# Fitting a minibinder to a helical face of a phosphoribohydrolase

How does a small protein grip a surface that offers so little to hold? This site on cytokinin riboside 5'-monophosphate phosphoribohydrolase, from Chitinophagaceae, is mostly helical and rich in small residues such as alanine and threonine, with charged groups among them. A binder has to cover the nonpolar patches while leaving those charges paired or in water.

Target sequence: MGIKSLAVFCGSKEGLDPLFTTHTAELGAIMAARGLTLVYGGGNVGLMGTIANAVLAGGGTAIGVIPQLLADRERSHKGLTQLEIVPDMHTRKRKMYELCDAAVILPGGYGTLDEFFEMITWNNLAIHDKTLFVLNTSDYYTHLLMHIRKMYEEGFLYEDPWEKIRVIASPGELESYL

The starting binder, 72 residues long, meets the site with two helices: NEEIEKKFYAKRAEFKEQMKGFIQRLKDVIEANKGKSTDERVKAHMELAAAFYKGPVAESRKVFEEYRAAQQ

Structure prediction before any mutation:
């Protein structure tokens, strides 16, 4: 019973596999039903839009954190419970980390991976010790996870990354951690 | 190849509408179960999700898998 807010990092696109949006919507429904606050990037398209719409449809709380540049481009979701506009990406990351008890990454591109590796790095530097979930829909992240294992095997990591990373295959598996 | 691609993008457009419908039904199910325990509410939306997986998702993924195979 330690997780009350969950940061979600995911793509601004939907991808091609229909399971990407399906798992995202199901995660949002679970979060709303369990009273988990969504903390995310504030966008209204792709998987970002999907998770926010599912949480809000389920009567849950959605907090968006969006940098001024993207807010000026009118990329924000207009129906959010709360929208935090911050001056830059550095402040956005800090704010999201302050608001969440744990994080999950869903399929996405470079921005999603940027957030993923920042969370890992902060854990390794003892800046925080929050659990990082990887939702590995359709094996989307399998090659990335294999390469992380190789980084550890080849001696480039001080600690076993799997101490803080939890890989789940479906949104329902998150239930066992709540 | 072009026929498979056209079929995929047609099904994808259909699925986007089905997803909107799913989100609306989620809202309806939550309202219908207002006041019940957390476990009862979770069960209700999981049953809705199971139906969505069995029908629209399965149908859309079948077409997606044919498309993906043709790209290899």

All structures and outcomes here are computational predictions, assessed at the interface, rather than measurements. Each step makes its replacements in the binder that is the current lead, beginning with the sequence above.

## Step 1: R to V at position 61, F to Y at position 64

Binder R61 forms a salt bridge with target D17 and touches target P18 and L19, while binder F64 covers target L16, D17 and P18. What happens when they become valine and tyrosine?

Result: Predicted binding is improved, and this variant becomes the current lead. Tyrosine keeps the old ring's contacts, valine touches only target P18, and binder M19 gains target A25. A hydroxyl may suit this partly polar loop, but neither replacement is tested alone.

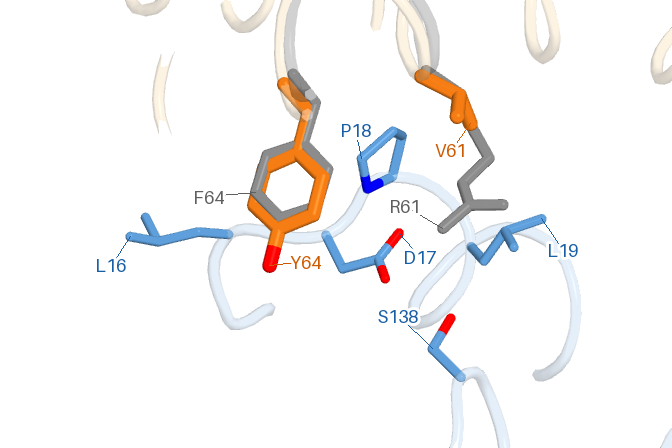
F to Y at position 64 and R to V at position 61, with old side chains gray, new ones orange and target L16, D17, P18 and L19 blue. In every panel, a dashed line is a polar contact in that particular model; the text counts only contacts that most of the models share.

## Step 2: K to V at position 16, R to F at position 41

Binder K16 pairs with target E14, and binder R41 hydrogen-bonds to the backbone of target A33. How do nonpolar valine and phenylalanine fare in their places?

Result: The variant is much less likely to bind, by the model, and is dropped. Valine only grazes target E14, and phenylalanine rests on target A33 without the hydrogen bond. Binder D39 and V42 also lose target R34, and binder F22 loses target A25. These losses at both ends of the site probably add up.

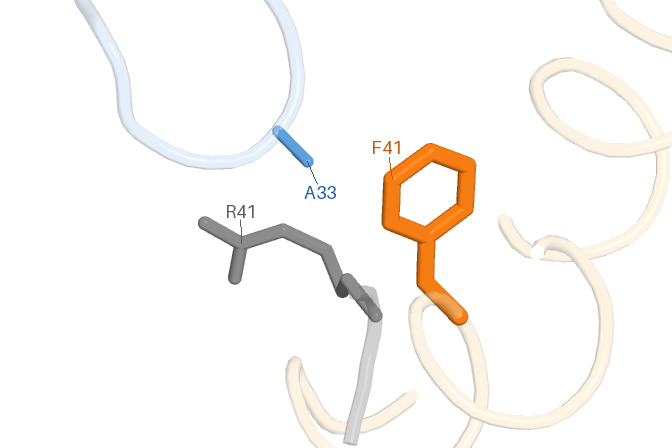
R to F at position 41, beside target A33.

## Step 3: Y to R at position 53, S to D at position 60

Binder Y53 spans target L19, T22, H23 and E26, hydrogen-bonding to H23 and E26, and binder S60 sits against target P18. What do arginine and aspartate do here?

Result: Predicted binding is reduced, so the current lead stays. Arginine forms a salt bridge with target E26 but gives up the ring's other partners, while aspartate remains on target P18. Binder K16 loses its salt bridge too. Placing a charge against nonpolar proline may contribute to the cost.

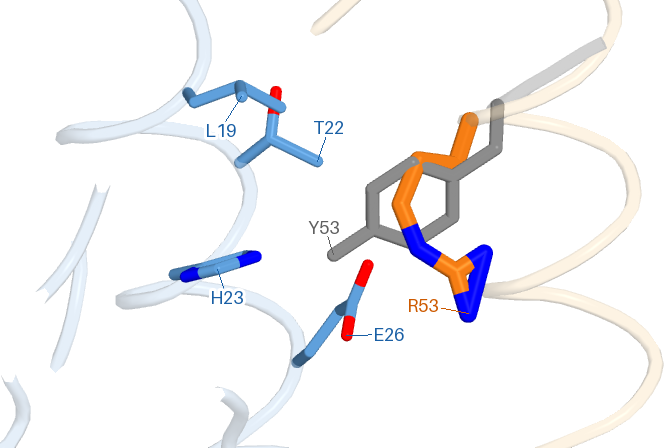
Y to R at position 53, with target L19, T22, H23 and E26.

## Step 4: L to I at position 26

Binder L26 lies against target A29. Does it matter if leucine becomes its isomer, isoleucine?

Result: By the model, the design is more likely to bind, and the replacement is carried forward. Isoleucine keeps target A29 and adds A54 and A57, although binder M19 loses target A25. This replacement acts alone, and its different branching probably fits the alanine patch better.

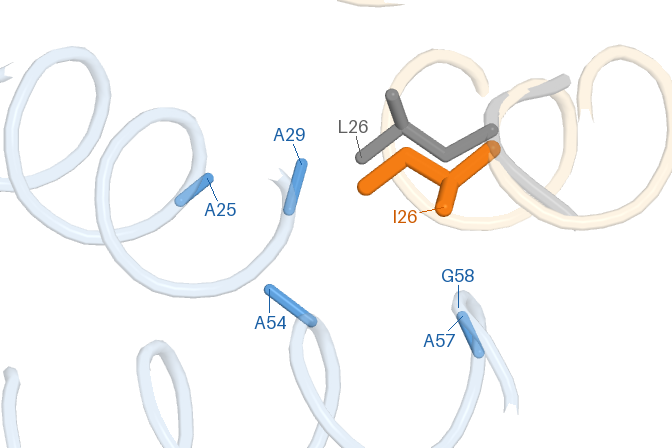
L to I at position 26, among target A25, A29, A54 and A57.

## Step 5: K to R at position 16, I to R at position 26

Binder K16 pairs with target E14, and binder I26 covers target A29, A54 and A57. What if both become arginine?

Result: Predicted binding is greatly reduced, and neither replacement is kept. The binder cannot be placed reliably, so there are no contacts to interpret. Position 16 retains its charge, which makes a long, charged side chain among the target's alanines the likelier problem.

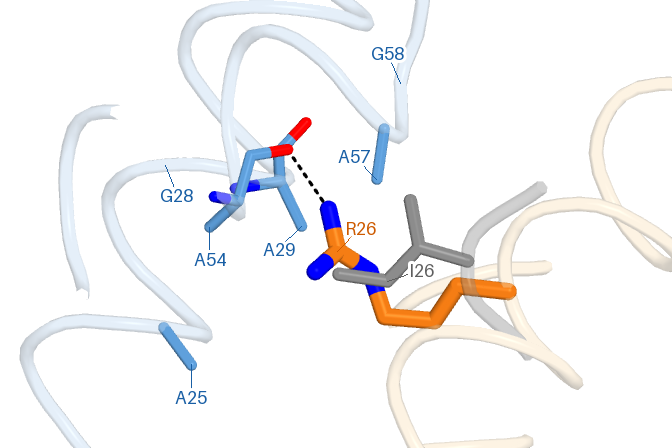
I to R at position 26, with target A25, A29, A54 and A57.

## Step 6: I to M at position 23, M to E at position 46

Binder I23 touches target N53, and binder M46 touches target E175. How do methionine and glutamate compare?

Result: The variant is set aside because predicted binding is reduced. The new methionine reaches target T50, N53 and A54, while binder I26 loses A54. Glutamate lies close to the like charge of target E175, and repulsion may outweigh any benefit from the wider packing.

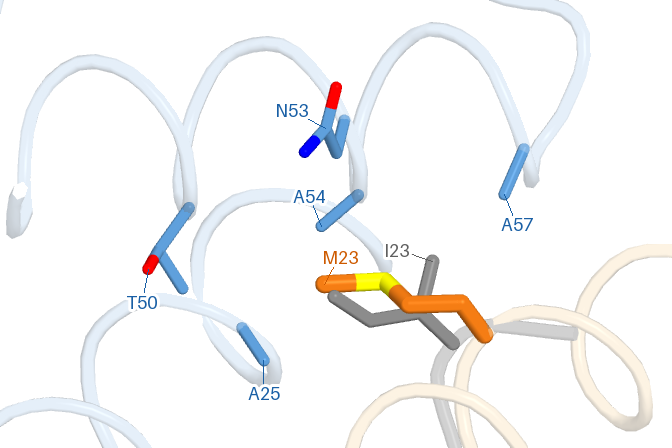
I to M at position 23, near target T50, N53 and A54.

## Step 7: F to G at position 22, T to V at position 38

Binder F22 rests on target A25, and binder T38 on target R34. What follows from putting glycine and valine there?

Result: This design is less likely to bind, by the model, and the current lead stands. Valine still meets target R34, but glycine has no lasting contact. Binder F52 also loses target T22, and binder Y53 stops packing against target E26. Glycine plausibly leaves a gap and loosens its helix.

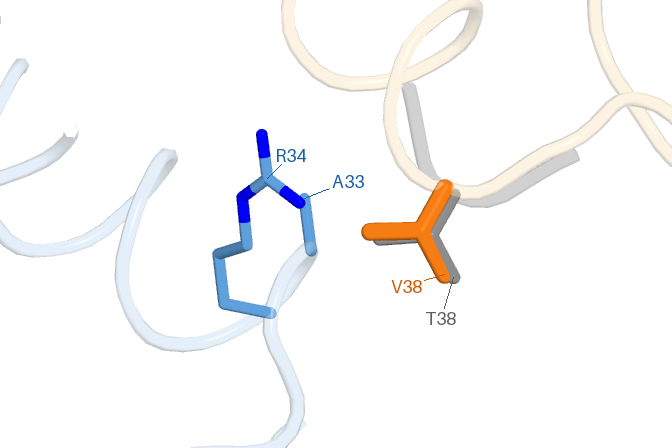
T to V at position 38, beside target A33 and R34.

## Step 8: F to V at position 15, Y to D at position 53

Binder F15 lies on target P18, and binder Y53 reaches across target L19, T22, H23 and E26. What is the effect of exchanging these rings for valine and aspartate?

Result: Predicted binding is sharply reduced, and the pair is discarded. No reliable bound arrangement emerges. Removing both rings may take away too much packing surface, though their shares cannot be separated.

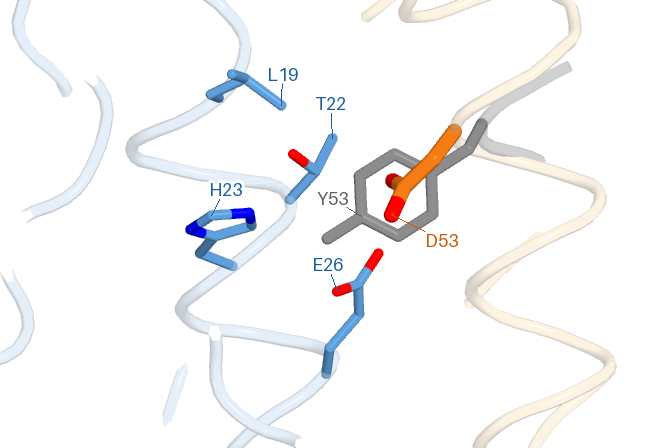
Y to D at position 53, with target L19, T22, H23 and E26.

## Step 9: F to L at position 22

The ring of binder F22 contacts target A25. How does leucine, smaller but still nonpolar, perform?

Result: Predicted binding is reduced, so phenylalanine stays. Leucine hardly reaches target A25, and contact with target A54 passes from binder I26 to binder I23. Together with the glycine variant, this suggests that position 22 needs bulk to meet so small a partner.

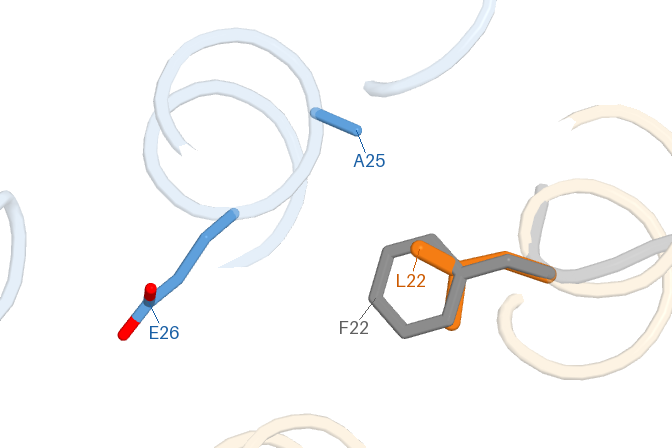
F to L at position 22, near target A25 and E26.

## Step 10: R to W at position 12, S to V at position 60

Binder R12 hydrogen-bonds to the backbone of target G15 and leans on target L16, while binder S60 adjoins target P18. What changes with tryptophan and valine?

Result: By the model, the variant is far less likely to bind, and it is not kept. Both new side chains touch target P18, and the backbone hydrogen bond is gone. Crowding around the proline is a possible cause, as is valine's modest tendency to form helices.

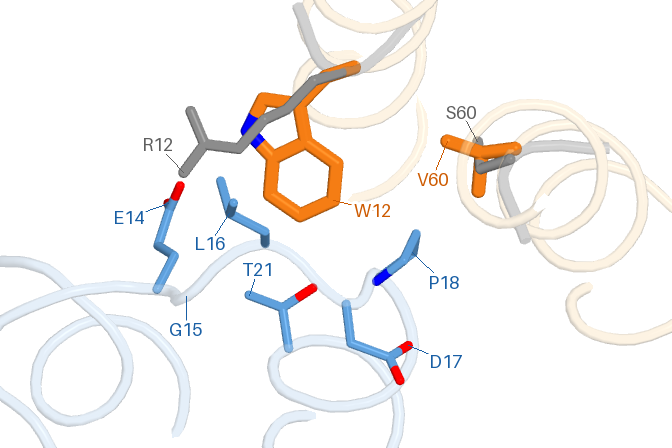
R to W at position 12 and S to V at position 60, around target G15, L16 and P18.

## Step 11: K to A at position 27, D to E at position 39

Binder K27 touches target A57, and binder D39 forms a salt bridge with target R34. What comes of shortening the first to alanine and lengthening the second to glutamate?

Result: Predicted binding is essentially unchanged, and the current lead is retained. Glutamate preserves the salt bridge, while alanine only brushes target A57. The lysine contact seems to matter little, and either acid appears able to reach the arginine.

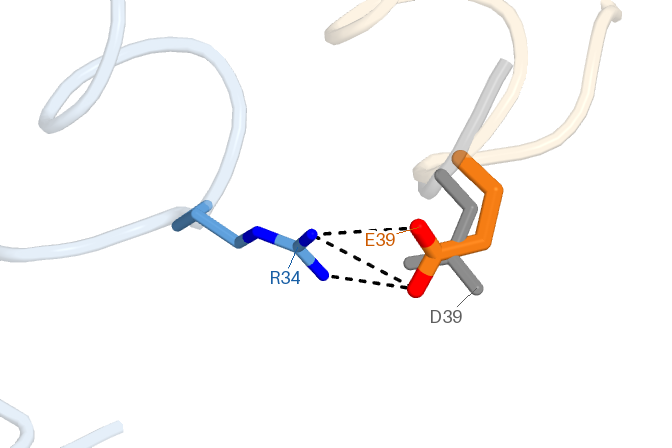
D to E at position 39, beside target R34.

## Step 12: R to T at position 12, V to Q at position 57

Binder R12 engages target G15 and L16, and binder V57 sits against target L19 and T22. How does the design respond to threonine and glutamine?

Result: It is less likely to bind, by the model, so both replacements are dropped. Threonine makes no steady contact, while glutamine touches target P18 and L19 and hydrogen-bonds to target T22. That bond may not repay the cost of taking a polar amide out of water.

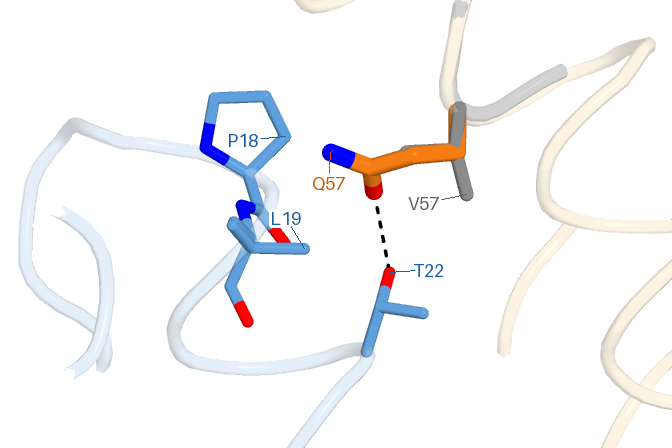
V to Q at position 57, with target P18, L19 and T22.

## Step 13: R to V at position 12, S to R at position 60

Binder R12 meets target G15 and L16, and binder S60 meets target P18. What if they become valine and arginine?

Result: Predicted binding is strongly reduced, leaving the current lead in place. Valine has no stable partner, while arginine touches target P18 and hydrogen-bonds to the backbone of target L16. Binder K16 loses its salt bridge, and binder Y53 its packing on target E26. The bulk at position 60 may disturb how the binder sits.

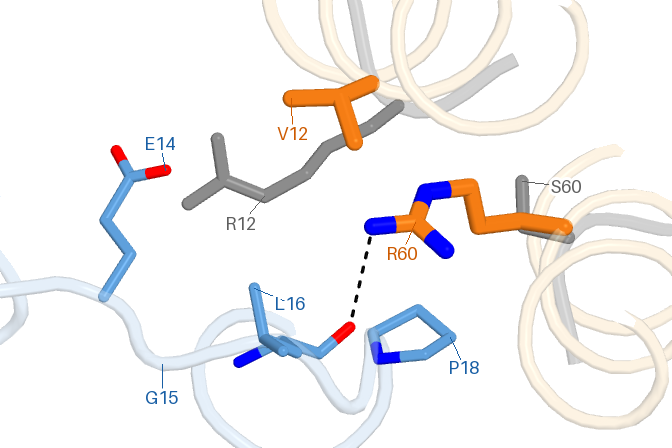
S to R at position 60 and R to V at position 12, with target E14, G15, L16 and P18.

## Step 14: R to V at position 12, Y to H at position 53

Binder R12 contacts target G15 and L16, while binder Y53 covers target L19, T22, H23 and E26. How do valine and histidine fare together?

Result: Predicted binding is about unchanged, and the variant is not adopted. Valine again lacks steady contact, and histidine keeps target T22 and a hydrogen bond to target E26. Binder K16 loses its salt bridge, while binder R41 and V42 gain target A33 and E175, respectively. Since valine at position 12 is tolerated here, arginine at position 60 is the likelier cause of the loss in step 13.

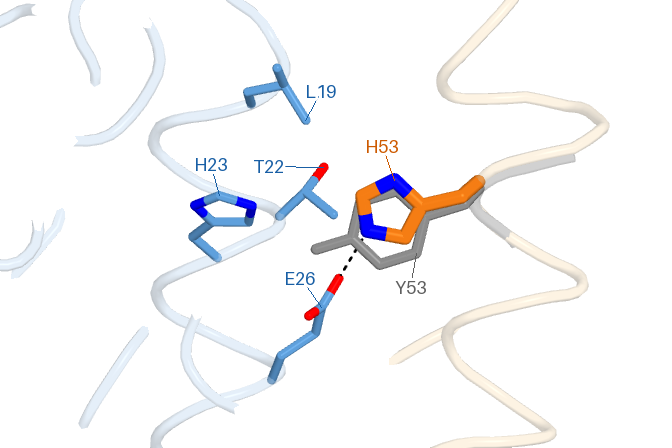
Y to H at position 53, with target L19, T22, H23 and E26.

## Step 15: I to A at position 30, V to R at position 61

Binder I30 touches target G58, and binder V61 touches target P18. What happens with alanine at the first and a return to arginine at the second?

Result: Predicted binding is improved, making this the current lead. Alanine still meets target G58, and arginine restores the salt bridge with target D17 while lying along target P18 and L19. Binder I26 shifts from target A54 to A25, and binder I23 takes up A54. The charge pair plausibly helps, which would point to tyrosine as the useful replacement in step 1, but neither step isolates a cause.

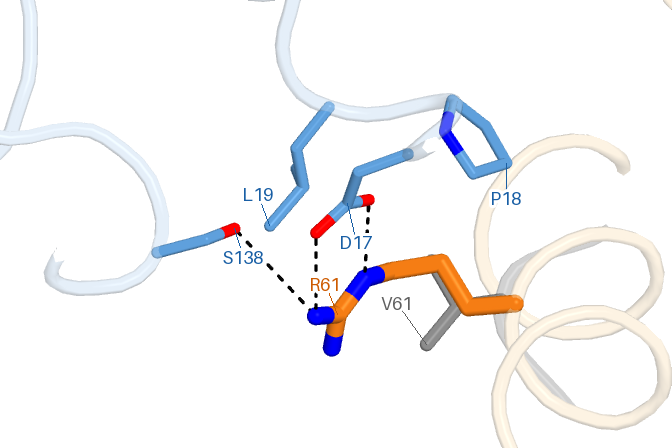
V to R at position 61, near target D17, P18 and L19.

## Step 16: M to L at position 46, Y to E at position 53

Binder M46 only skims target E26, I30 and G172. Binder Y53 covers target L19, T22, H23 and E26, hydrogen-bonding to E26. What do leucine and glutamate bring?

Result: Predicted binding is roughly unchanged, so the current lead remains. Leucine settles against target I30, glutamate touches target T22 near the like charge of target E26, and binder F22 gains E26. The added packing may offset the repulsion, but the contacts do not fully explain this tolerance.

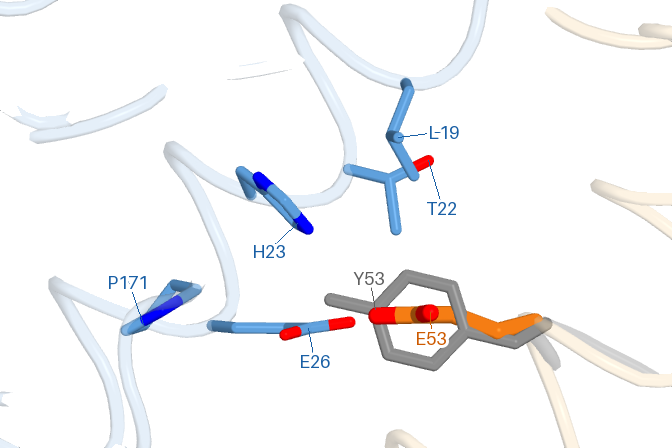
Y to E at position 53, with target L19, T22, H23 and E26.

## What does this target want from a binder?

The best design overall comes from step 15 and is far more likely to bind than the start, by the model. It carries L to I at position 26, I to A at position 30 and F to Y at position 64.

Final sequence: NEEIEKKFYAKRAEFKEQMKGFIQRIKDVAEANKGKSTDERVKAHMELAAAFYKGPVAESRKVYEEYRAAQQ

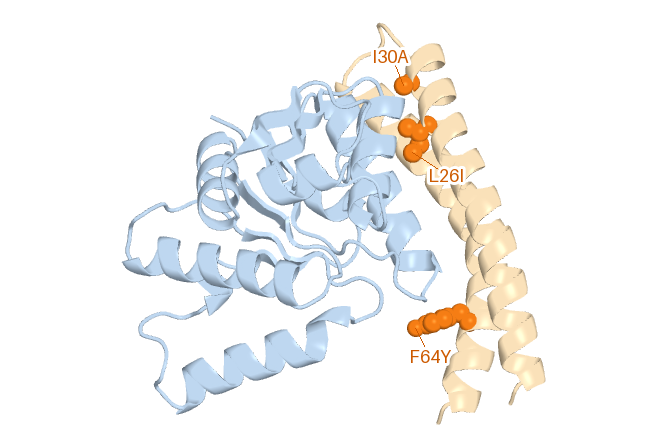
The whole final complex, with the target pale blue, the binder pale orange and the side chains that differ from the start as orange spheres.

The predictions favor well-fitted nonpolar side chains over the target's alanines. The clearest evidence comes from single replacements in the binder: isoleucine is preferred to leucine at position 26, and phenylalanine to leucine at position 22. Alanine suffices at position 30.

Paired replacements give less certain guidance. Around target P18, the favored binder has aromatic F15 and Y64, a small serine at position 60 and nonpolar V57 nearby. Its charges complement the ends of the site, with binder K16 facing target E14, binder R61 facing target D17 and an acid at binder position 39 facing target R34. Binder R12 and Y53 also contact the target, yet each can be replaced in some combinations at little predicted cost.

The predictions argue against arginine at binder position 26, a smaller residue at 22, added bulk or charge at 60, and an acid at 46 beside target E175. They also disfavor making positions 16 and 41 both nonpolar, or removing the rings at 15 and 53 together.